Fitting a minibinder to an acetyltransferase surface

How do you grip a surface that mixes broad aromatic rings with charges of both signs? Tryptophans and tyrosines offer faces to pack against, but the arginine and glutamates beside them are costly to pull out of water without a suitable partner. That is the problem at this site on an N-acetyltransferase domain-containing protein from Hyphomicrobiales. Every structure and binding outcome here is a computed prediction, with nothing measured in the lab.

The target: MISKRPAIETDKPFLVWLEEACMREYAVALWGSWSPHLNARNSIDDCQIIANDGHDVGCVTVEKHSDHLWLDELFIEPAFQRRGIGSKILWSVIADAEGLETPLRLSVLTTNPALDFYLRHGFRIHQETAERQYLVRQCDPAAIRVVTQL

The starting minibinder, 63 residues long: VDFIALFQQLLNARPDERERILDALPISAEQQRRLLEKAEEFSEFGRGGFQDNEILKIARLSQ

The two are predicted to dock like this:
């Protein structure tokens, strides 16, 4: 059973390890080194721990902005990847954005193969830099739809 | 110059103040340009969205 709970201060060692486990390879490919964000966890109020059958396996962090949600982190530890956990959590975040009638935005390092995962969930590339691809998913239920039959 | 603290200062500043902050520092024109570009890139997103290595790479631009 997949569940989420708010992160607490005692989760910080897990979150530090998880970020490195998920991102080190892609950061090294871009910048030649890995530097953990010791201060990146100072504000864990928006961070939720993802558990699978009572075992912590990941995290998700979503920031609310005035005109969009920002998916800051979605990490699943490598041993639990490719089991549909990430997709299940992403769909819950998408549902939250649709309930707020707002777009969902994120970035992916250009060395990170997760781009295809987000494209399959209806994200589009909005902007690119040498290091990052910025993605957006528009909120479809809030739009007035014209049904087109071809 | 502490580039990580500097970049956090730029993110917290109004966009129209950033050049003035940088003009007061002994950094190269290329370093200044790259920091302004990065600050603009991240000004539209939530805090905690950058990697220290992105900024440290700018700090290592020699000459």
């Amino acid at each position: 059973m997949i569940s989420k709970r708010p992160a607490i201060e005692t989760d910080k060692p897990f979150l530090v390890w998880l970020e490195e486990a998920c991102m080190r390879e892609y950061a090294v490919a871009l910048w030649g080194s890995w530097s953990p964000h010791l201060n990146a966890r100072n504000s864990i109020d928006d961070c939720q721990i993802i558990a699978n059958d009572g075992h912590d396996v990941g995290c998700v962090t979503v920031e609310k902005h005035s005109d969009h949600l920002w998916l800051d982190e979605l990490f699943i530890e490598p041993a639990f990847q490719r089991r549909g956990i990430g997709s299940k959590i992403l769909w819950s975040v998408i549902a939250d954005a649709e309930g707020l009638e707002t777009p969902l935005r994120l970035s992916v390092l250009t060395t990170n193969p997760a781009l295809d995962f987000y494209l399959r969930h209806g994200f589009r590339i909005h902007q690119e830099t040498a290091e990052r691809q910025y993605l957006v998913r528009q909120c479809d239920p809030a739009a007035i739809r014209v049904v087109t039959q071809l | 110059v502490d580039f990580i603290a500097l970049f956090q200062q730029l993110l917290n500043a109004r966009p129209d103040e950033r050049e003035r902050i940088l003009d007061a520092l002994p950094i190269s024109a290329e370093q200044q340009r790259r920091l302004l570009e990065k600050a603009e890139e991240f000004s539209e997103f939530g805090r905690g969205g950058f990697q220290d290595n992105e900024i440290l790479k700018i700090a290592r631009l020699s000459q």

Each step makes changes to the template, meaning the best design so far, and is compared with it. Changes are always in the binder.

Step 1 combines F42T, E44S and Q51N. On helix 3, F42 rests against target R132 and E44 has no steady partner, while Q51 on helix 4 meets target W31. If we introduce these changes, we see looser predicted binding. The variant cannot be placed reliably. Losing the ring beside R132 may matter, but the changes cannot be separated.

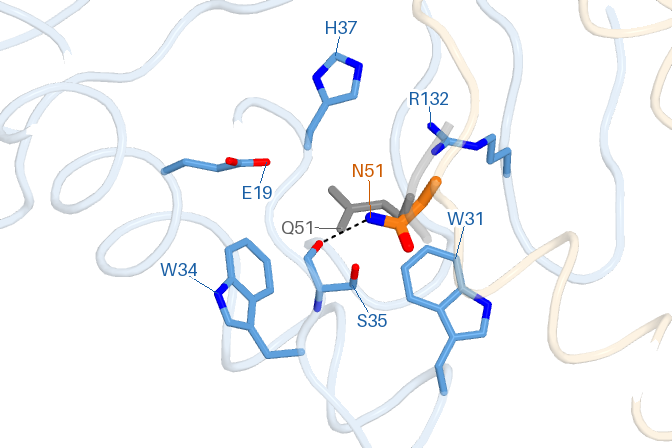
Q51N near target W31, W34 and H37, with the old side chain gray, the new one orange and target residues blue. The close-ups each come from a single predicted structure, whose polar contacts are dashed; only those that persist from model to model count as bonds in the text.

Step 2 tries K38N, F42Y and N53S. K38 on helix 3 forms a salt bridge with target E131, F42 leans on target R132, and N53 on helix 4 nestles against target W31, W34 and S35. According to the prediction, this variant binds worse than the template. Its placement is uncertain; the lost charge pair and the shorter side chain beside the tryptophans are both plausible costs.

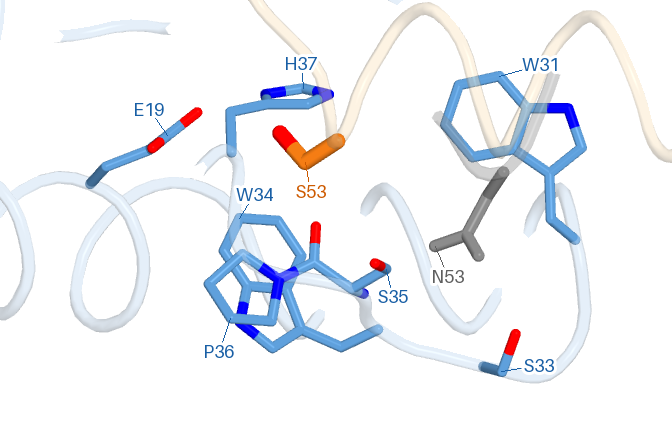
N53S overlaid on the template's pose, near target W31, W34 and S35.

Step 3 is D52V, replacing a helix 4 aspartate that lies against target H37. The variant is predicted to engage the target far more strongly, and it becomes the template. V52 touches target S35, P36 and L38, and its backbone hydrogen-bonds to S35 and P36. Binder helix 1 now reaches target N39 and A40, though binder K57 leaves target W31. Valine probably suits this loop because it can sit close without burying a charge.

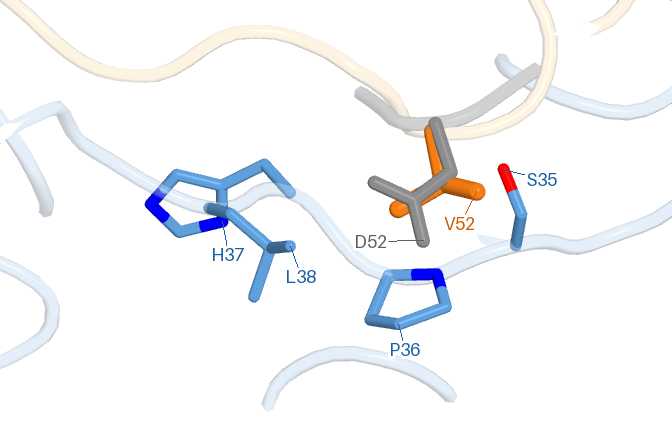
D52V beside target S35, P36, H37 and L38.

Step 4 brings F45V, R47N and G48I. F45 on helix 3 lies against target Q127 and Y134, its backbone hydrogen-bonded to target R105. In the following loop, R47 meets target H65 and G48 grazes target W70 and D72. With these changes, we see much looser predicted binding. No dependable arrangement emerges, perhaps because valine covers less surface or isoleucine crowds the turn.

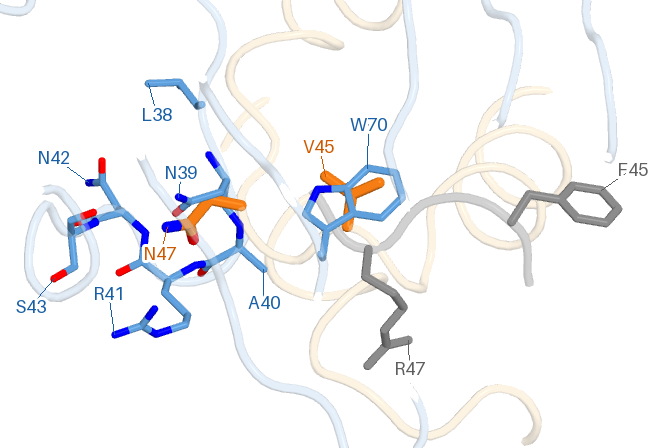
R47N and F45V overlaid on the template's pose, with target L38, N39, A40 and W70.

Step 5 makes F45Y, F50G and Q51M. F45 contacts target R105, Q127 and Y134, loop residue F50 holds target L38 through packing and a backbone hydrogen bond, and Q51 touches target W31 and H37. The prediction has this variant binding better, so all three changes carry forward.

Y45 keeps the ring packing and adds a hydrogen bond to target Q127, while G50 and M51 make only glancing contact. The binder shifts, giving up its helix 1 contacts, and its E41 gains a hydrogen bond to target T129 and a salt bridge to R132, despite nearing E131. A better fit along the target's strands may explain the gain, but no single change can claim it.

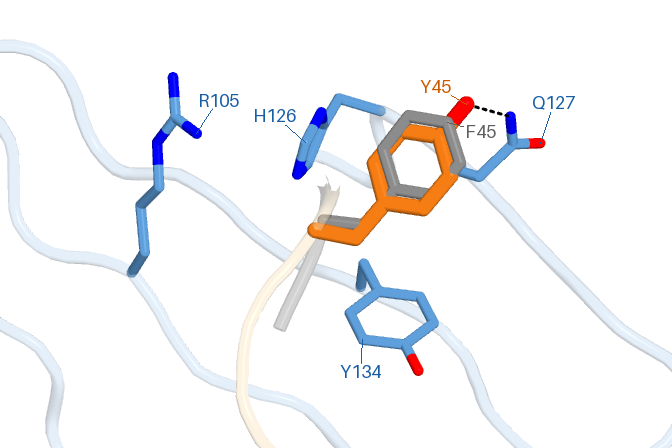
F45Y with target R105, H126, Q127 and Y134.

Step 6 applies Y45F, M51Q and V52G. Y45 hydrogen-bonds to target Q127, M51 brushes target H37 and R132, and V52 now rests on H37. The modelled variant engages the target far less strongly, with no clear docking position. Removing both the tyrosine hydroxyl and the valine side chain could weaken separate parts of the interface at once.

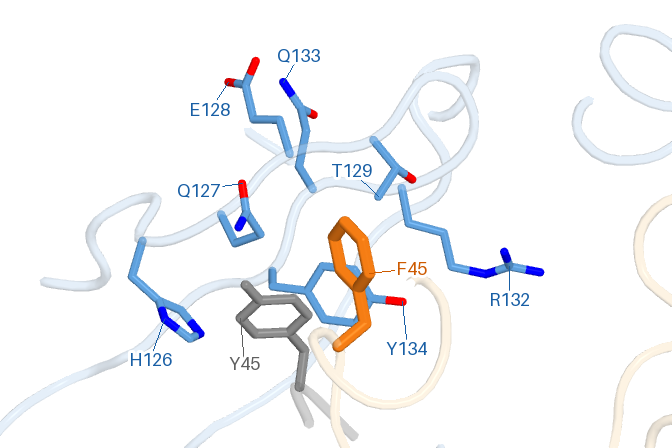
Y45F overlaid on the template's pose, near target H126, Q127 and Y134.

Step 7 is E41T. This helix 3 glutamate hydrogen-bonds to target T129 and Y134 and pairs with R132. If we introduce threonine, predicted binding is much looser and the binder cannot be confidently placed. Threonine can hydrogen-bond too, but it is uncharged and probably too short to span these partners.

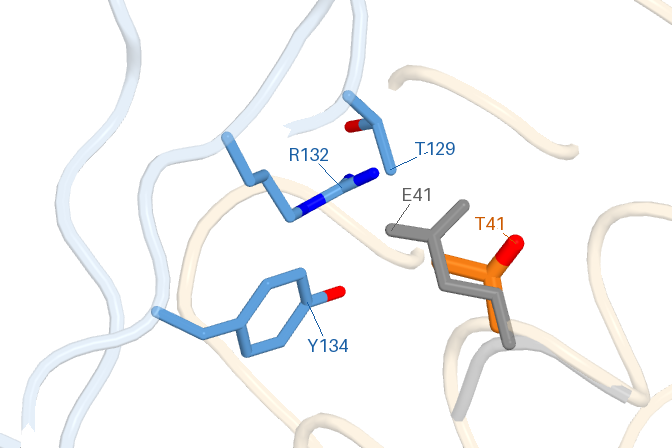
E41T overlaid on the template's pose, facing target T129, R132 and Y134.

Step 8 is E54W. From helix 4, E54 lies against target W31 and E131 and forms a salt bridge with R132. According to the prediction, the variant binds far worse. Its geometry is unresolved, but the result suggests that relieving repulsion from target E131 does not make up for losing the salt bridge and accommodating a bulky ring.

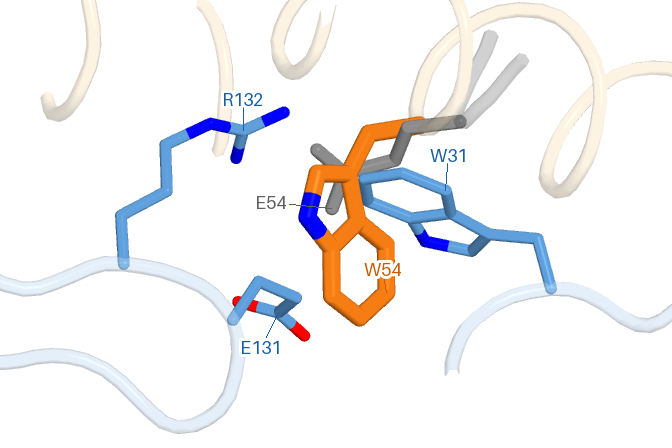
E54W overlaid on the template's pose, among target W31, E131 and R132.

Step 9 joins E41K, G49D and L56M. E41 links target T129, R132 and Y134, the backbone of loop residue G49 hydrogen-bonds to target S107 and R132, and L56 on helix 4 skims target S35. This variant is expected to engage far less strongly, and it has no reliable placement. Lysine may repel R132, and aspartate may strain a loop shaped around glycine.

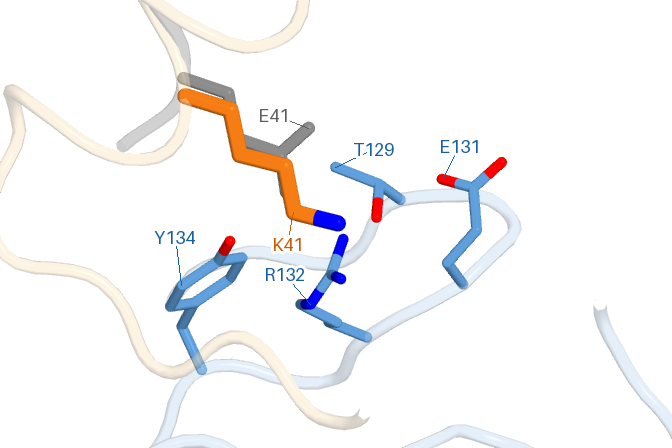
E41K overlaid on the template's pose, near target T129, E131, R132 and Y134.

Step 10 is E40A, at a helix 3 position with no lasting target contact. If we make this change, predicted binding holds about steady, and the template keeps E40. Alanine finds no partner either, which is probably why the swap matters so little.

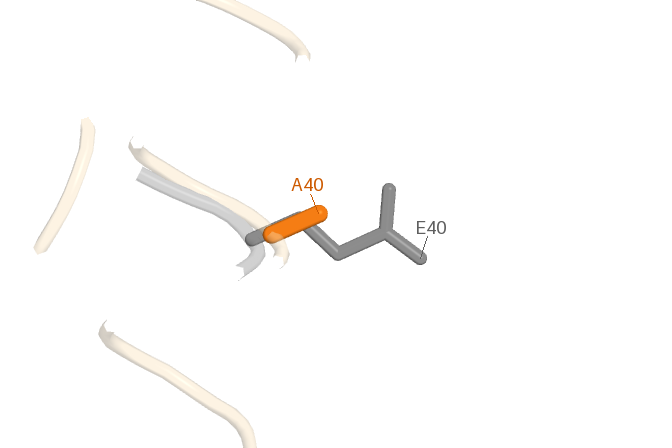
E40A, with no target residue close enough to draw.

Step 11 tries R47P, M51F and R60Q. R47 forms salt bridges with target E63 and D72, M51 grazes target H37 and R132, and R60 on helix 4 hydrogen-bonds to target S33. The prediction says this variant binds worse. P47 rests on target W70, F51 remains peripheral, and Q60 has no steady partner. Binder E41 also loses its links to target T129 and R132, so the cost may come from polar contacts lost across the interface.

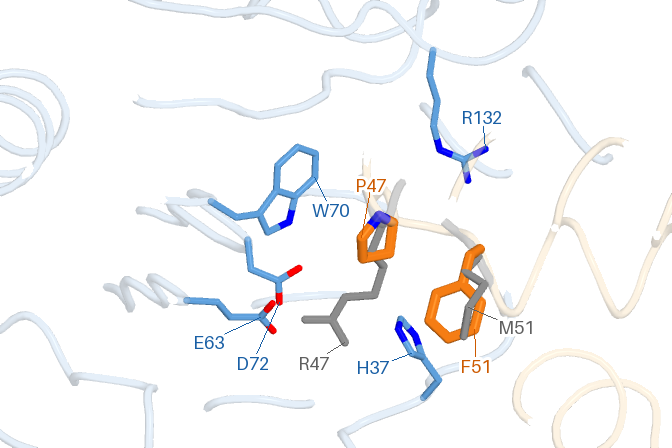
R47P and M51F with target H37, E63, W70, D72 and R132.

Step 12 changes helix 3 with E41D, F42N and Y45M. E41 bonds to target T129, R132 and Y134, F42 covers R132, and Y45 meets target Q127 and Y134. The computed variant engages far less strongly, without a trustworthy fit. Aspartate keeps the charge with less reach, though the loss of both rings could equally be responsible.

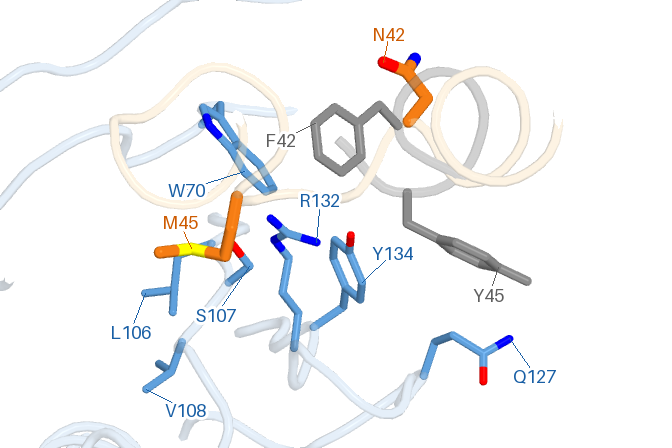
Y45M and F42N overlaid on the template's pose, near target Q127, R132 and Y134.

Step 13 combines A29P, Y45F and N53F. A29 on helix 3 has no steady partner, Y45 hydrogen-bonds to target Q127, and N53 sits against target W31 and W34 while bonding to the S35 backbone. With these in place, we see much looser predicted binding. The new contacts are uncertain, but neither phenylalanine side chain can supply those hydrogen bonds, and proline may disturb the helix.

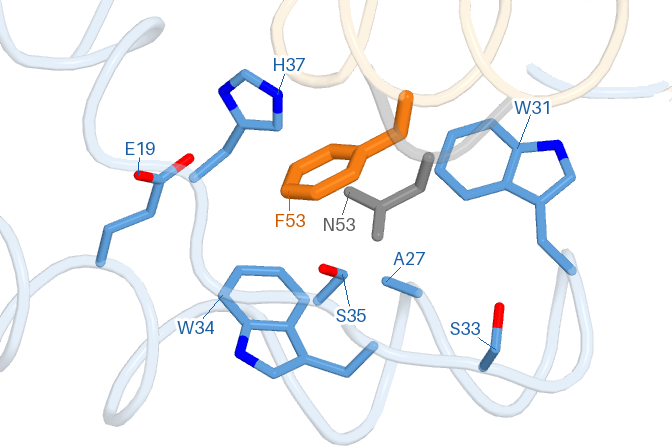
N53F near target A27, W31, W34 and S35.

Step 14 makes E41Q, F42W and K57D. E41 and F42 both contact target R132, and K57 on helix 4 is back against target W31. According to the prediction, the variant binds far worse, in no well-defined orientation. Glutamine keeps the length of glutamate without its charge, but the larger ring or the new aspartate could also be at fault.

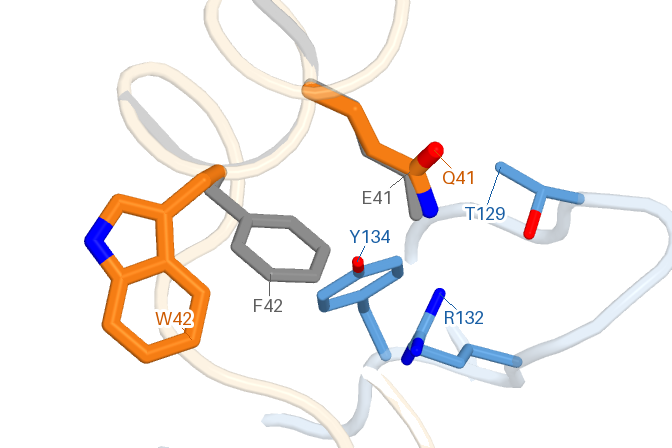
E41Q and F42W overlaid on the template's pose, beside target T129, R132 and Y134.

Step 15 brings Y45Q, R47F and G50Y. Y45 lies on target Q127 and Y134, R47 pairs with target E63 and D72, and G50 lightly touches target W31 and R132. The variant is predicted to engage far less strongly, and its position is unclear. Rings added to the loop may crowd it while failing to replace the one removed from helix 3.

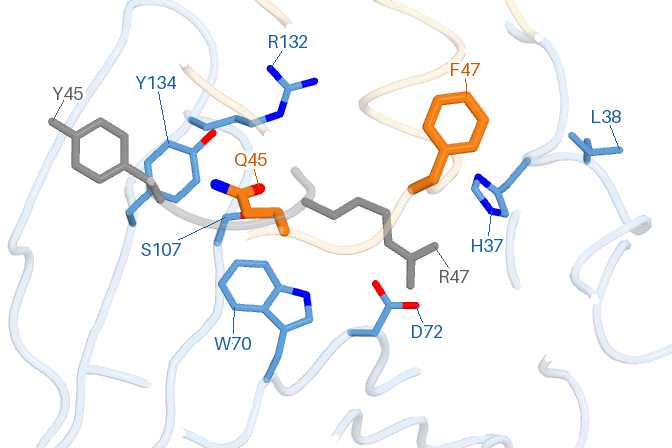
R47F and Y45Q overlaid on the template's pose, with target W70, D72 and Y134.

Step 16 applies G48A, V52S and E54R. G48 skims target S107, R132 and Y134, V52 leans on target H37, and E54 pairs with R132. If we introduce all three, we see much looser modelled binding and no settled fit. Turning an attraction to target R132 into a repulsion is a likely contributor, consistent with step 8.

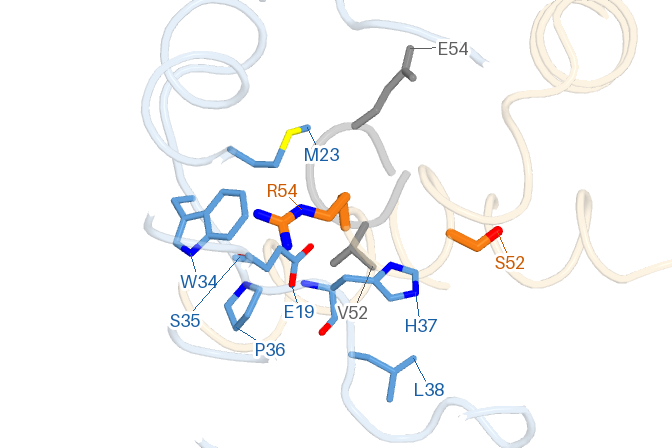
E54R and V52S overlaid on the template's pose, with target W34, S35, P36 and H37.

Step 17 tries Y45L, G50E and M51Q. Y45 holds target Q127 and Y134, while G50 and M51 brush target R132, along with W31 and H37 respectively. The prediction has this variant binding far worse. It sits differently, and none of the new residues keeps a steady contact. Losing tyrosine or the flexibility of glycine may undermine the earlier arrangement.

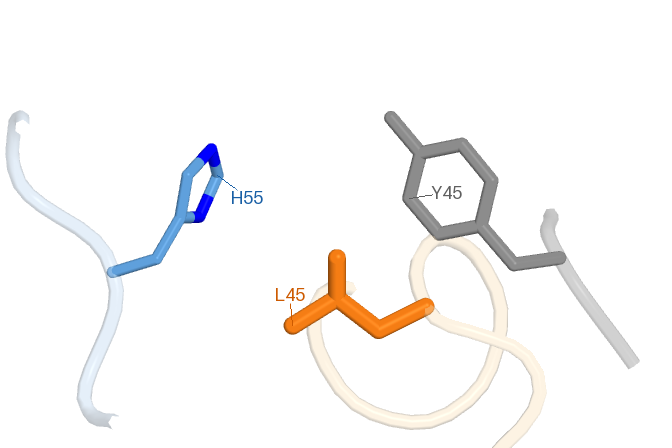
Y45L with the template overlaid on the variant's pose, showing target H55.

Step 18 joins Q8N, R47I and K57A. Q8 on helix 1 has no steady partner, R47 forms salt bridges with target E63 and D72, and K57 rests on target W31. The variant is predicted to engage more strongly, and it becomes the template. N8 stays free, I47 only grazes target W70 and D72, and A57 still meets W31. These contacts do not explain the gain, which comes despite the lost salt bridges.

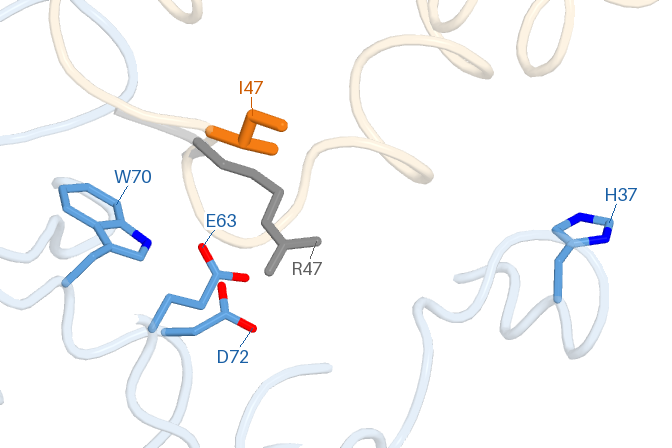
R47I with target H37, E63, W70 and D72.

Step 19 is E41Y. In this template, E41 hydrogen-bonds to target T129 and Y134, close to E131. If we introduce tyrosine, we see much looser predicted binding. Y41 lies against target Q127, T129 and Y134 without those hydrogen bonds, the binder shifts, and its Y45 loses Q127. Extra packing seems a poor substitute for a well-placed carboxylate.

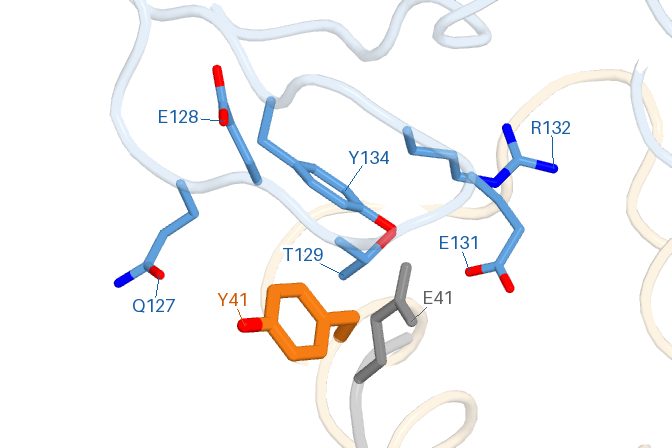
E41Y among target Q127, T129, E131, R132 and Y134.

The best design overall comes from step 18. It carries Q8N, F45Y, R47I, F50G, Q51M, D52V and K57A, and is predicted to bind far better than the start, through a confidently modelled interface.

Its sequence: VDFIALFNQLLNARPDERERILDALPISAEQQRRLLEKAEEFSEYGIGGGMVNEILAIARLSQ

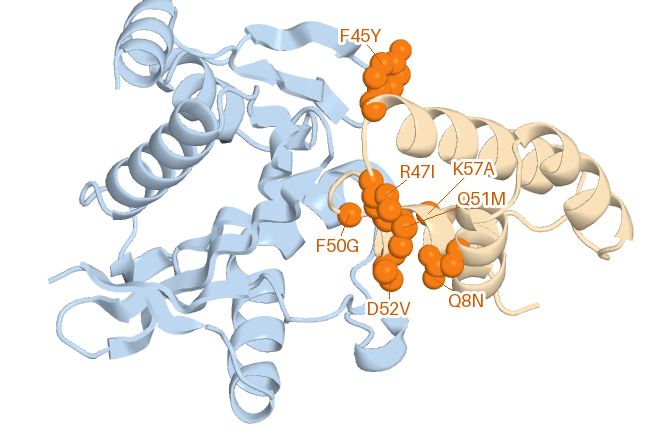
The whole final complex, with the target pale blue, the binder pale orange and side chains that differ from the start as orange spheres.

So what does this target want? Along its strands, the predictions favor glutamate at binder position 41, reaching target T129 and Y134. Both threonine and tyrosine there sharply weaken predicted binding. Nearby, the favored design sets F42 against target R132, Y45 against target Q127 and Y134, and K38 opposite target E131, while the G49 backbone bonds to R132. The evidence for those four comes only from combined changes.

On helix 4, the predictions favor a small hydrophobic valine over aspartate at position 52, beside target H37, and a glutamate at 54 to pair with target R132. Single changes support both. Less directly, they favor a compact polar N53 among the target's tryptophans and R60 reaching target S33, while alanine suffices at 57. The things to avoid are replacing either key glutamate and, more tentatively, stripping the rings from helix 3 or filling the loop's glycine positions with larger side chains.